The target, a globin from Sandarakinorhabdus sp. (possibly one domain of the protein): MTHRDALEASLELAIARNGDPQPAIYARLFALHPAMEAEFWRDTSGRIRGEMLARSFEMLPDLAAPHAPDGGQEIQGWGGAFLSTEAVTHEAYGIPRRVFADFLPIVAAVIRDSCGAGFTPAMAAAWNTVLARGLAVLAGLPMR

The starting binder, a nanobody of 112 residues: EVQLVESGGGLVQAGGSLRLSCVASGITFSVYQIAWYRQPPGNERDWVATIPDGTTYYADSVKGRFTVSRDNAKNTLYLQMNSLEPEDTATYYCWDLWDRIWGQGTLVTVSS

Computed backbone of the complex, before any changes:
């Protein structure tokens, strides 16, 4: 089972067992960063938050997948490029990178908890890779 | 209760070396991801290094000089720091990526 497959399986199991993870993810994010709740005030229906989470779920399996270097440099896949773009965009809106960087660990923890006893060592390994690569991508961004 | 305890910091001259340790308790270390961060004086904490599955990841500023490793039997994460520069002066922390728990930190001072 590849990291991509294990990560996708964890998302599917979490949703099957506990439904939409959006409320739990954003509740944890706002508990950690209360000032950021005001930034989401205009999203009264949760639609913008739902779209952000859906895009993240598309990114995560790609971020987990190996992207072997071709021509001697490691080439970021689509997921890494997307994460890099979103971090820069959010910082331009006044959301510090540390707040954005907390998003992935919070998602991982919510998915783990939602899977419960069904969260396997292979799923843990896939999420550890996603978290490490996410940190590396965010650390490689140009300084503001 | 999850606890992370860093040690091995101190005063060292530029060009010198230090080895930091982070001992974890209250978690299953082999499944959890612990990363090294540092906080330079007057600045925010920055990610330094992590080792999720035998693969090492480093911030560009430390690549080639620092080596992260782990010993799952001892629940310990290590950071070998070589060719230290004054810009490496910081309090070094380990961070539990899953439960978002910080250690208390260990101070590294690199003199010119």
């Amino acid at each position: 089972m590849t990291h991509r497959d294990a990560l996708e399986a964890s998302l599917e199991l979490a949703i099957a067992r506990n439904g939409d993870p959006q409320p739990a993810i954003y509740a944890r994010l706002f508990a950690l960063h209360p000032a950021m709740e005001a930034e989401f005030w205009r999203d009264t229906s949760g639609r913008i938050r739902g779209e952000m989470l859906a895009r993240s779920f598309e990114m995560l399996p790609d971020l987990a997948a190996p992207h072997a270097p071709d021509g001697g440099q490691e080439i970021q896949g689509w997921g890494g490029a997307f994460l890099s773009t979103e971090a820069v965009t959010h910082e331009a809106y006044g959301i510090p990178r540390r707040v954005f960087a907390d998003f992935l660990p919070i998602v991982a923890a919510v998915i783990r908890d939602s899977c419960g006893a069904g969260f396997t060592p292979a799923m843990a390994a896939a999420w550890n890779t996603v978290l490490a690569r996410g940190l590396a991508v965010l650390a490689g961004l140009p300084m503001r | 209760e999850v606890q992370l305890v860093e040690s091995g910091g101190g005063l060292v001259q530029a060009g010198g070396s230090l080895r930091l340790s982070c001992v974890a308790s209250g978690i299953t270390f082999s499944v959890y991801q612990i990363a090294w961060y540092r906080q330079p004086p007057g600045n925010e904490r920055d990610w330094v290094a992590t080792i999720p599955d035998g693969t090492t990841y480093y911030a560009d500023s430390v690549k080639g000089r620092f080596t992260v490793s782990r010993d799952n039997a001892k629940n310990t994460l290590y950071l070998q720091m070589n060719s230290l520069e004054p810009e490496d002066t910081a309090t070094y922390y380990c961070w539990d990526l899953w439960d978002r728990i910080w250690g208390q930190g260990t101070l590294v001072t690199v003199s010119s």

The site was a mostly helical face of the globin. Numbering runs sequentially along each chain, with no antibody scheme applied. All structures and binding effects here were computed rather than measured, so they could be mistaken.

At the start, the binder's W98, in CDR3, lay against the target's A108, R112, F119 and W127 and hydrogen-bonded to its N128. The binder's W47, T50, P52, Y57 and L97 lined the target helix running from N128 to A139. Each trial edited the template, meaning the best design so far.

Trial 1 combined V31Y, Y32W, Y57R and W98P, and the predicted effect was much weaker binding. The variant could not be placed on the target with confidence. In the template, V31's backbone had bonded to the target's N128, Y57 to its R133, and Y32 had no steady partner. Proline can replace neither the broad ring nor the hydrogen-bond donor of W98, making that edit a plausible culprit, though none was isolated.

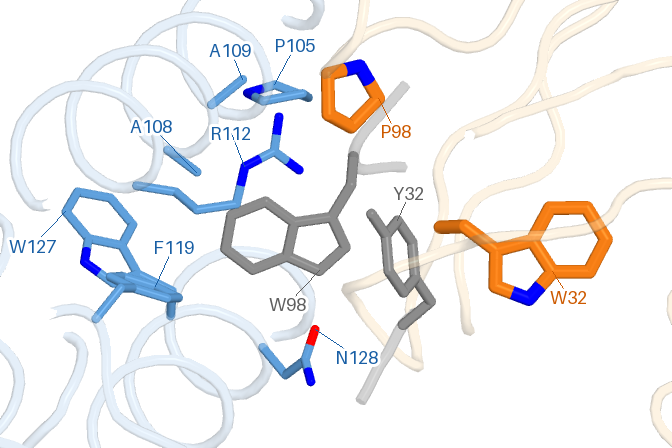
W98P and Y32W near the target's R112, F119, W127 and N128, with old side chains in gray, new ones in orange and target residues in blue. In every panel, a dashed line is a polar contact in that particular model; the text goes by what most predictions agree on, which may be fewer bonds.

Trial 2 was R100T, in CDR3, and my read was a gain in predicted affinity. Arginine had rested against the target's L32, while threonine made no steady contact. Elsewhere, the binder's Q33 gained hydrogen bonds to the target's N128, and W98 settled against that residue too. Removing a long, charged side chain from beside a leucine may have let the loops seat better. This became the template.

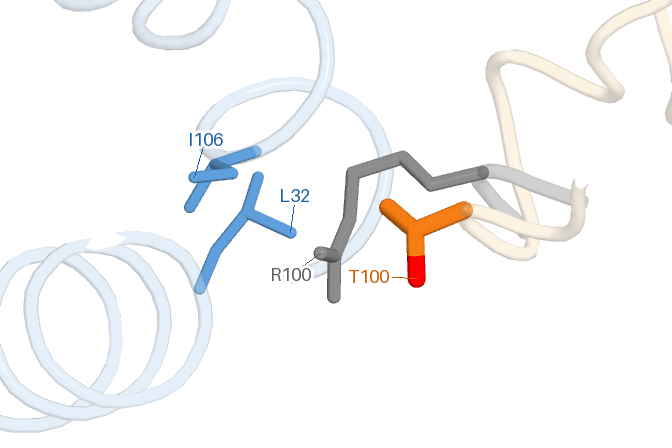
R100T with the target's L32 and I106.

Trial 3 brought S30E, V31I, Y32N and P52A, and the variant was predicted to match the template. Binder position 31 gave up the target's F119 and A124, position 52 left A132, and Q33 lost its bonds to N128. New contacts, from Q33 to the target's L131 and from D53 to its H3, may have compensated. The template stayed.

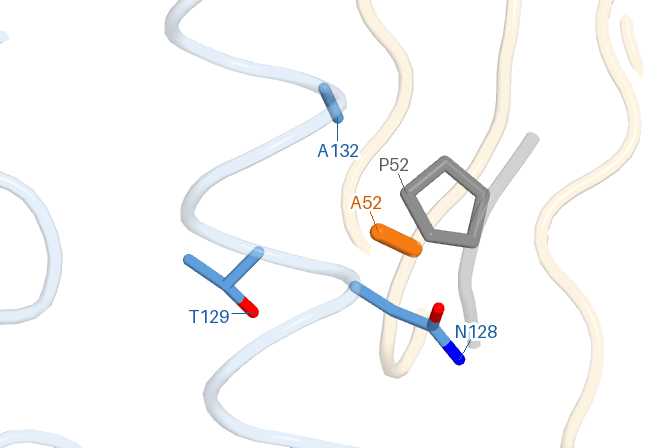
P52A with the target's N128, T129 and A132.

Trial 4 put V31L and Q33L into CDR1, and predicted binding went up. L31 reached the target's P121 and A124, where valine had met F119 and A124, and its backbone bonded to N128. L33 traded glutamine's hydrogen bonds for a snug fit against the target's N128, L131 and A132. The binder's Y32 also bonded to the target's R112, while D99 lost its salt bridge there. Leucines plausibly suited this largely nonpolar patch, although the credit belonged to the pair. Both were carried forward.

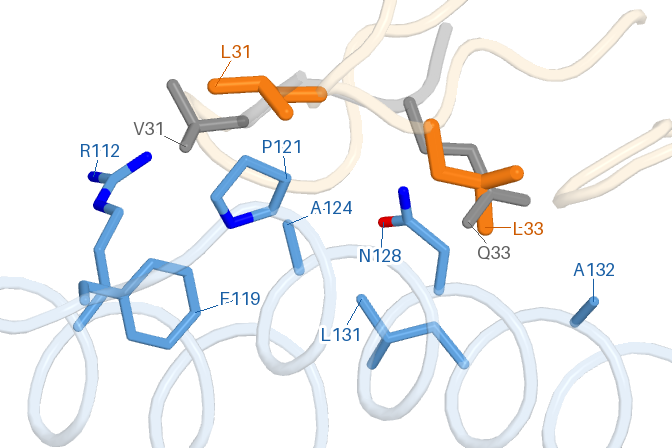
Q33L and V31L with the target's P121, A124, N128, L131 and A132.

In trial 5, with L31F, Y32Q, T50W and D53H, the modelled association was far weaker than the template's. No reliable binding position emerged. The binder's L31 and T50 had sat directly against the target's A124 and A132, respectively, so large rings may not have fitted. Y32's bond to the target's R112 and D53's light touch on its H3 and A125 were also at stake, leaving the cause unresolved.

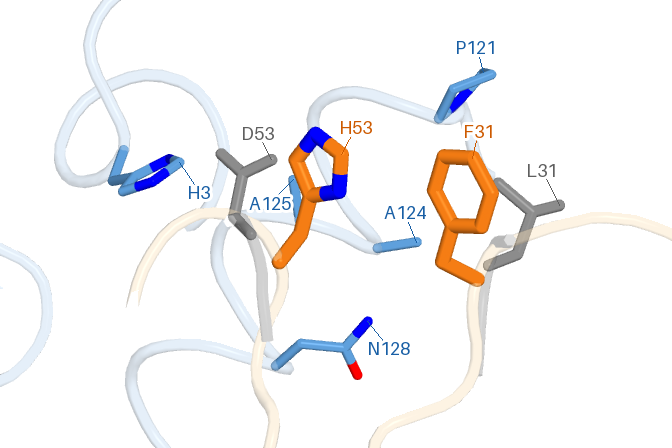
L31F and D53H, laid onto the earlier design's pose, with the target's H3, P121, A124, A125 and N128.

Under Y32H, in trial 6, the computed affinity hardly moved. Tyrosine's hydrogen bond to the target's R112 gave way to glancing contact with R112 and N128. That bond apparently contributed little, and the template kept its tyrosine.

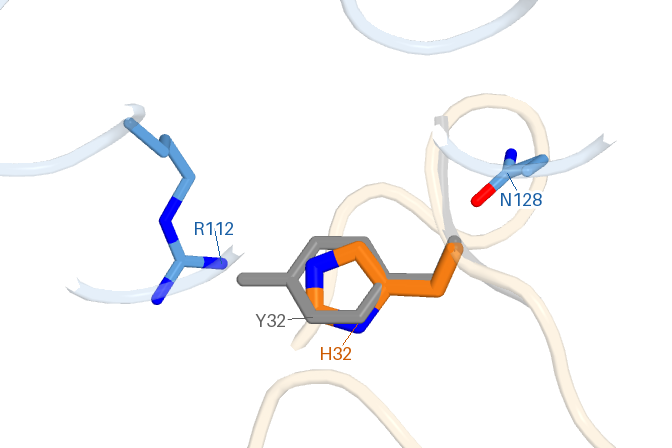
Y32H with the target's R112 and N128.

Trial 7 paired P52H with Y57Q in CDR2, and the expected result was a large drop in binding. Histidine formed hydrogen bonds to the target's T129 but left A132, which proline had covered. Glutamine kept A132 but lost tyrosine's contacts with the target's Q73 and R133, and the binder's T50 came off A132 as well. The new hydrogen bonds evidently could not rescue the fit, whichever edit had disturbed it.

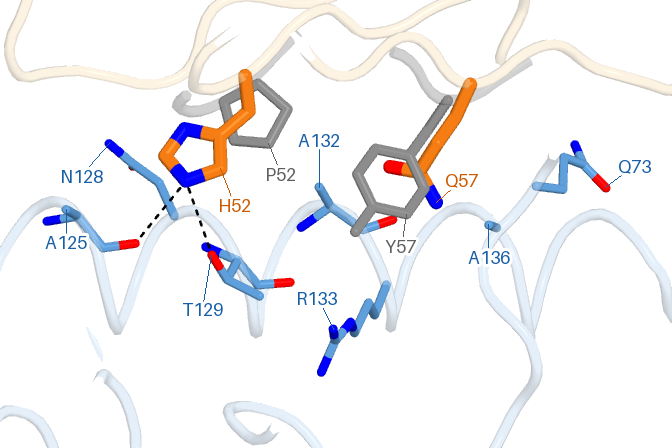
Y57Q and P52H with the target's Q73, N128, T129, A132 and R133.

Trial 8 introduced T28E, Y32H, D99T and T100M, which I read as a rise in computed affinity. Where threonine had found no steady partner, M100 stretched across the target's L32, D102, P105 and I106, a mostly greasy patch suited to a flexible, uncharged side chain. E28 and T99 made no steady contacts, D99's faint touch on the target's R112 disappeared, and H32 only grazed the surface. Methionine was the most visible change, but its share was not isolated. All four edits entered the template.

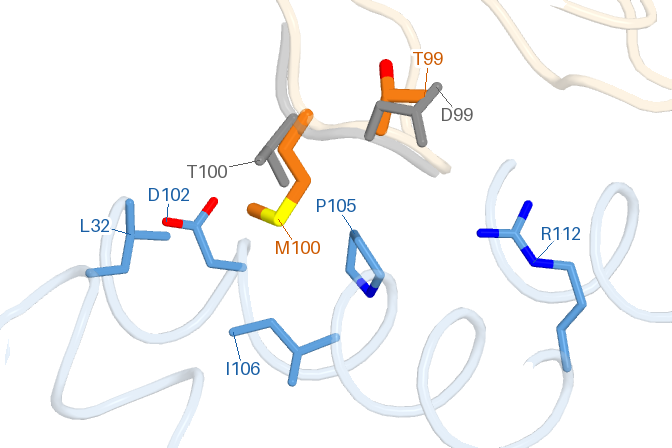
T100M and D99T with the target's L32, D102, P105, I106 and R112.

With H32L and L33Q, in trial 9, the template was expected to be much the better binder. The new leucine at binder position 32 had no steady contact. Q33 kept the target's N128 but lost L131 and A132, and the neighboring L31 lost its hold on P121, A124 and N128. This supported the value of leucine at 33, though H32L could have shared the blame.

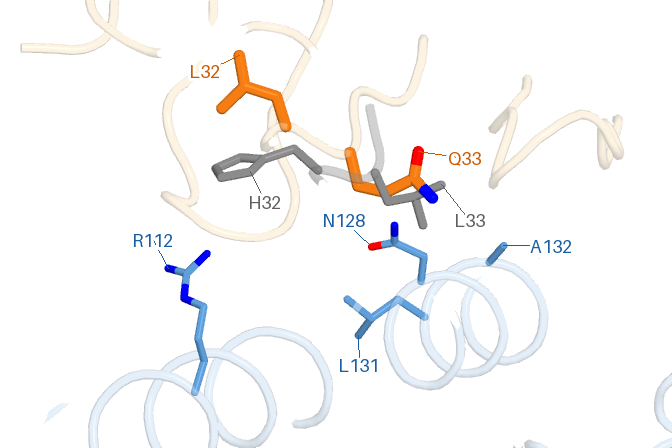
L33Q and H32L with the target's R112, N128, L131 and A132.

Trial 10 put P52A on the binder alone, and predicted binding stayed flat. Alanine held the target's N128 but no longer reached T129 or A132. The binder's Y57 lost its bond to R133, while its D53 gained contact with the target's H3. A smaller residue seemed tolerable here, but the template retained proline.

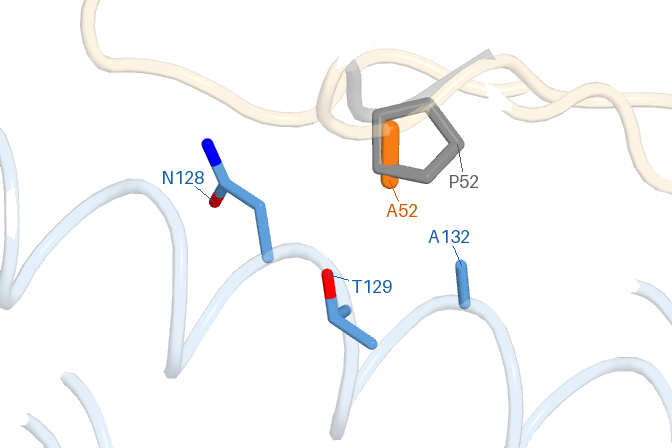
P52A with the target's N128, T129 and A132.

In trial 11's M100Q variant, binding was computed to be about as strong as in the template. Glutamine kept only the target's L32 from methionine's patch, while the binder's H32 gained a bond to R112. Either that bond compensated, or methionine's extra contacts mattered less than they appeared to. Methionine stayed.

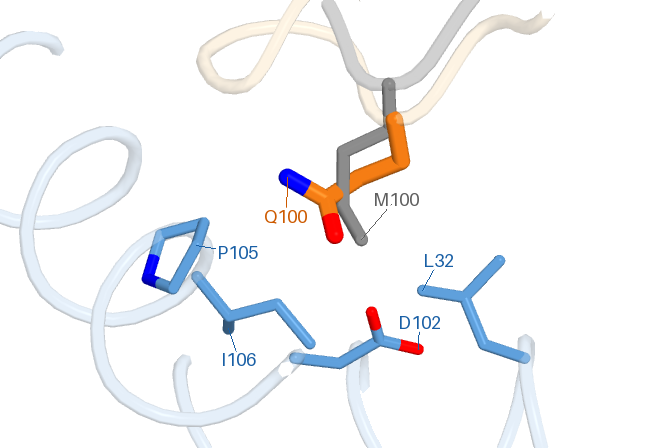
M100Q with the target's L32, D102, P105 and I106.

Under Y58N, in trial 12, predicted affinity held steady. This CDR2 residue bonded to the target's Q73 through the backbone both before and after, which probably explained why the side chain could change so freely. The edit was not kept.

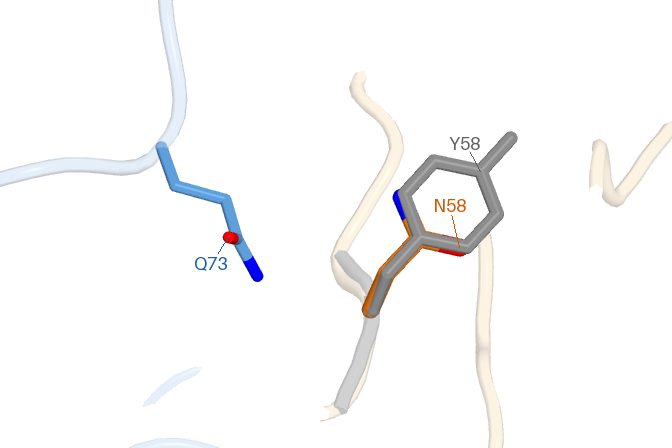
Y58N with the target's Q73.

Trial 13 joined T56S with Y58H, and binding was predicted to get neither stronger nor weaker. Serine brushed the target's Q73 much as threonine had, while histidine exchanged the backbone bond for a light touch. Even that bond seemed dispensable, and the template was unchanged.

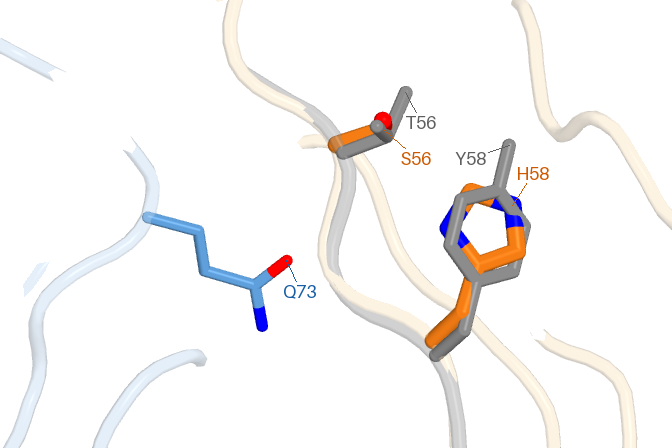
T56S and Y58H with the target's Q73.

Trial 14 made L33Y, A35L, P52F and W98L, and my read was a steep loss of predicted affinity. The modelling found no dependable arrangement for the complex. Three edits added bulk facing the target helix that carries N128, L131, A132 and L135. The fourth removed the tryptophan that had spanned the target's A108, A109, R112, F119, W127 and L131 and bonded to N128. Crowding, lost coverage or both could have been responsible.

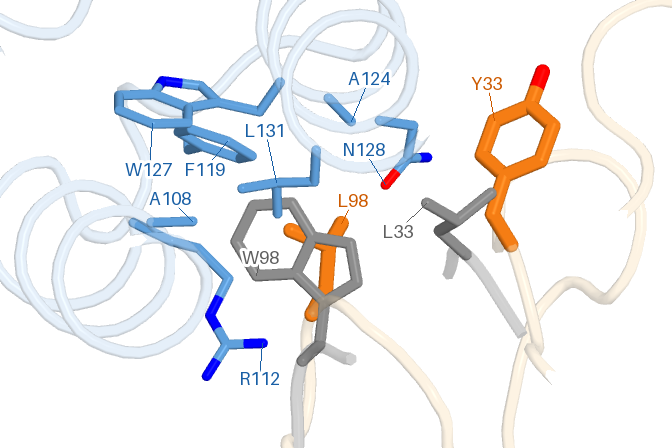
W98L and L33Y with the target's A108, R112, F119, W127, N128 and L131.

With P52A and Y57R, in trial 15, the design was expected to bind about as well as the template. Alanine again touched only the target's N128. R57 kept A132 and formed a salt bridge with the target's E74, but it sat near the like-charged R133, to which tyrosine had bonded. Attraction and repulsion may have cancelled. Neither edit was carried forward.

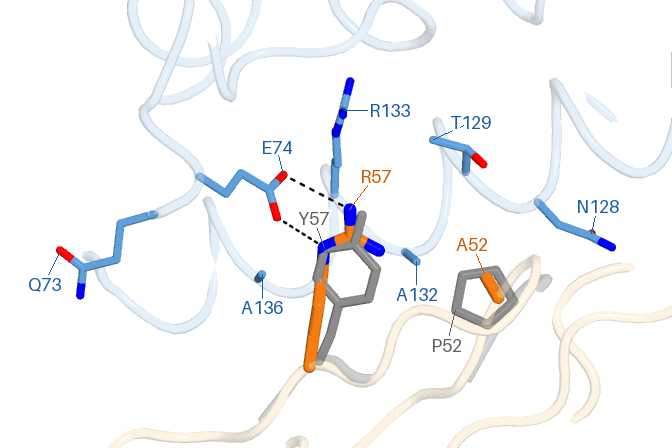
Y57R and P52A with the target's E74, N128, A132 and R133.

Trial 16 placed H32N in CDR1, and modelled binding was level with the template. Asparagine made a hydrogen bond to the target's R112, which histidine had only skimmed. As in trial 6, this bond seemed to count for little, perhaps because water competes for such polar groups. Histidine remained.

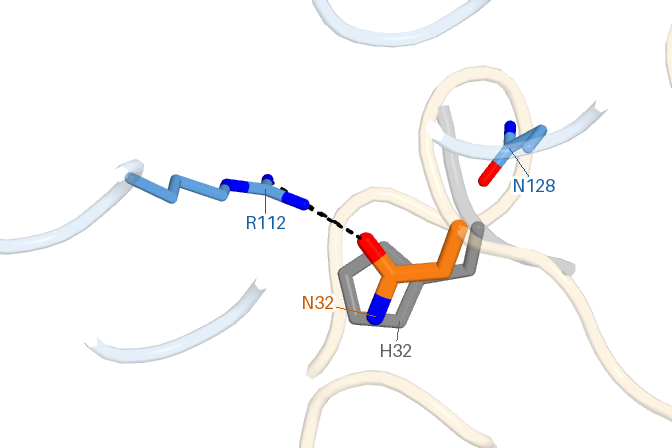
H32N with the target's R112 and N128.

In trial 17, the variant with Y58F and L97A was predicted to hold the target about as firmly as the template did. F58 lost the bond to the target's Q73, and A97 only grazed P105 and L131, where leucine had pressed against L131 and L135. New contacts from the binder's W95 to P105 and from its L33 backbone to N128 may have offset this. The template stood.

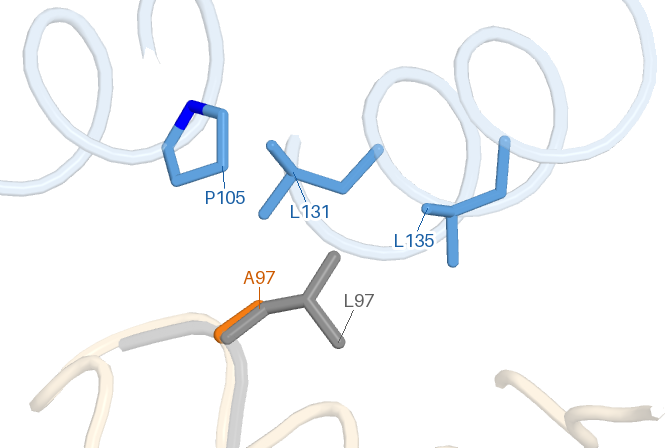
L97A with the target's P105, L131 and L135.

Under T55D, in trial 18, the expected affinity did not shift appreciably. Neither threonine nor aspartate made steady contact from this CDR2 position, so the added charge presumably had little to act on. It was not adopted.

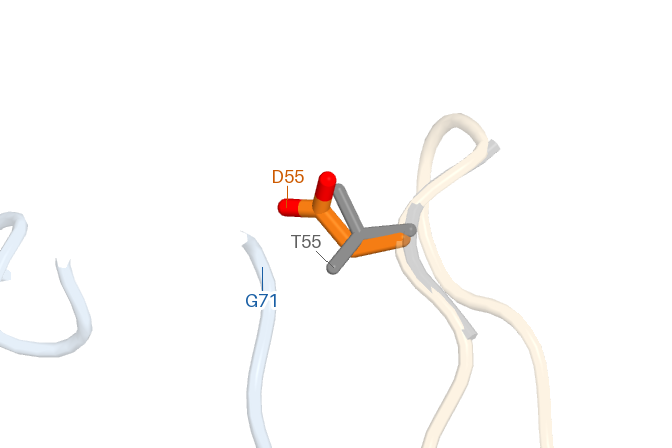
T55D with the target's G71.

The best design overall came from trial 8 and differed from the start by T28E, V31L, Y32H, Q33L, D99T and R100M. It was predicted to bind far better than the starting nanobody, with a confidently modelled interface.

Its sequence: EVQLVESGGGLVQAGGSLRLSCVASGIEFSLHLIAWYRQPPGNERDWVATIPDGTTYYADSVKGRFTVSRDNAKNTLYLQMNSLEPEDTATYYCWDLWTMIWGQGTLVTVSS

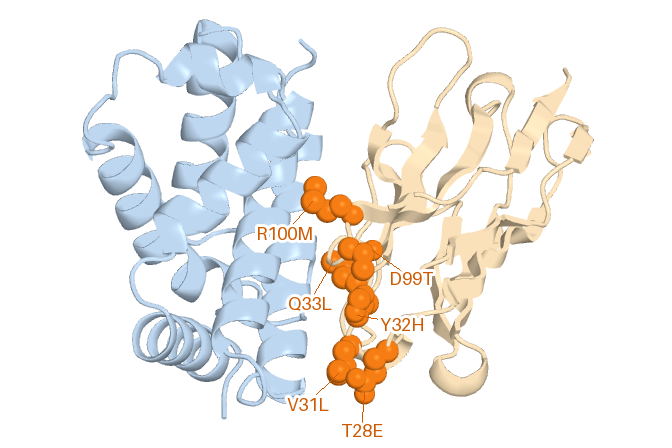
The whole final complex, with the target in pale blue, the binder in pale orange and side chains that differ from the start as orange spheres.

For this target, the predictions favored close, largely nonpolar coverage of the helical face around its N128, L131 and A132. On the binder, that meant leucines at 31 and 33 and a tryptophan at 98, reaching toward the target's F119 and W127 and bonding to N128. Tryptophan was replaced only alongside other edits, but both such variants fared much worse. The binder's W47, never varied, covered the target's L135, A136 and A139. Binder position 100 did better with threonine than arginine, and methionine and glutamine served about equally.

The predictions also favored compact residues at binder positions 50 and 52, and tyrosine or arginine at 57. They allowed tyrosine, histidine or asparagine at 32, and were largely indifferent to the edits at 55, 56, 58 and 97. They disfavored combinations that put rings bulkier than the existing side chains at 31, 33, 50 or 52, or that gave up leucine at 33, and an extra hydrogen bond was no dependable route to better predicted binding.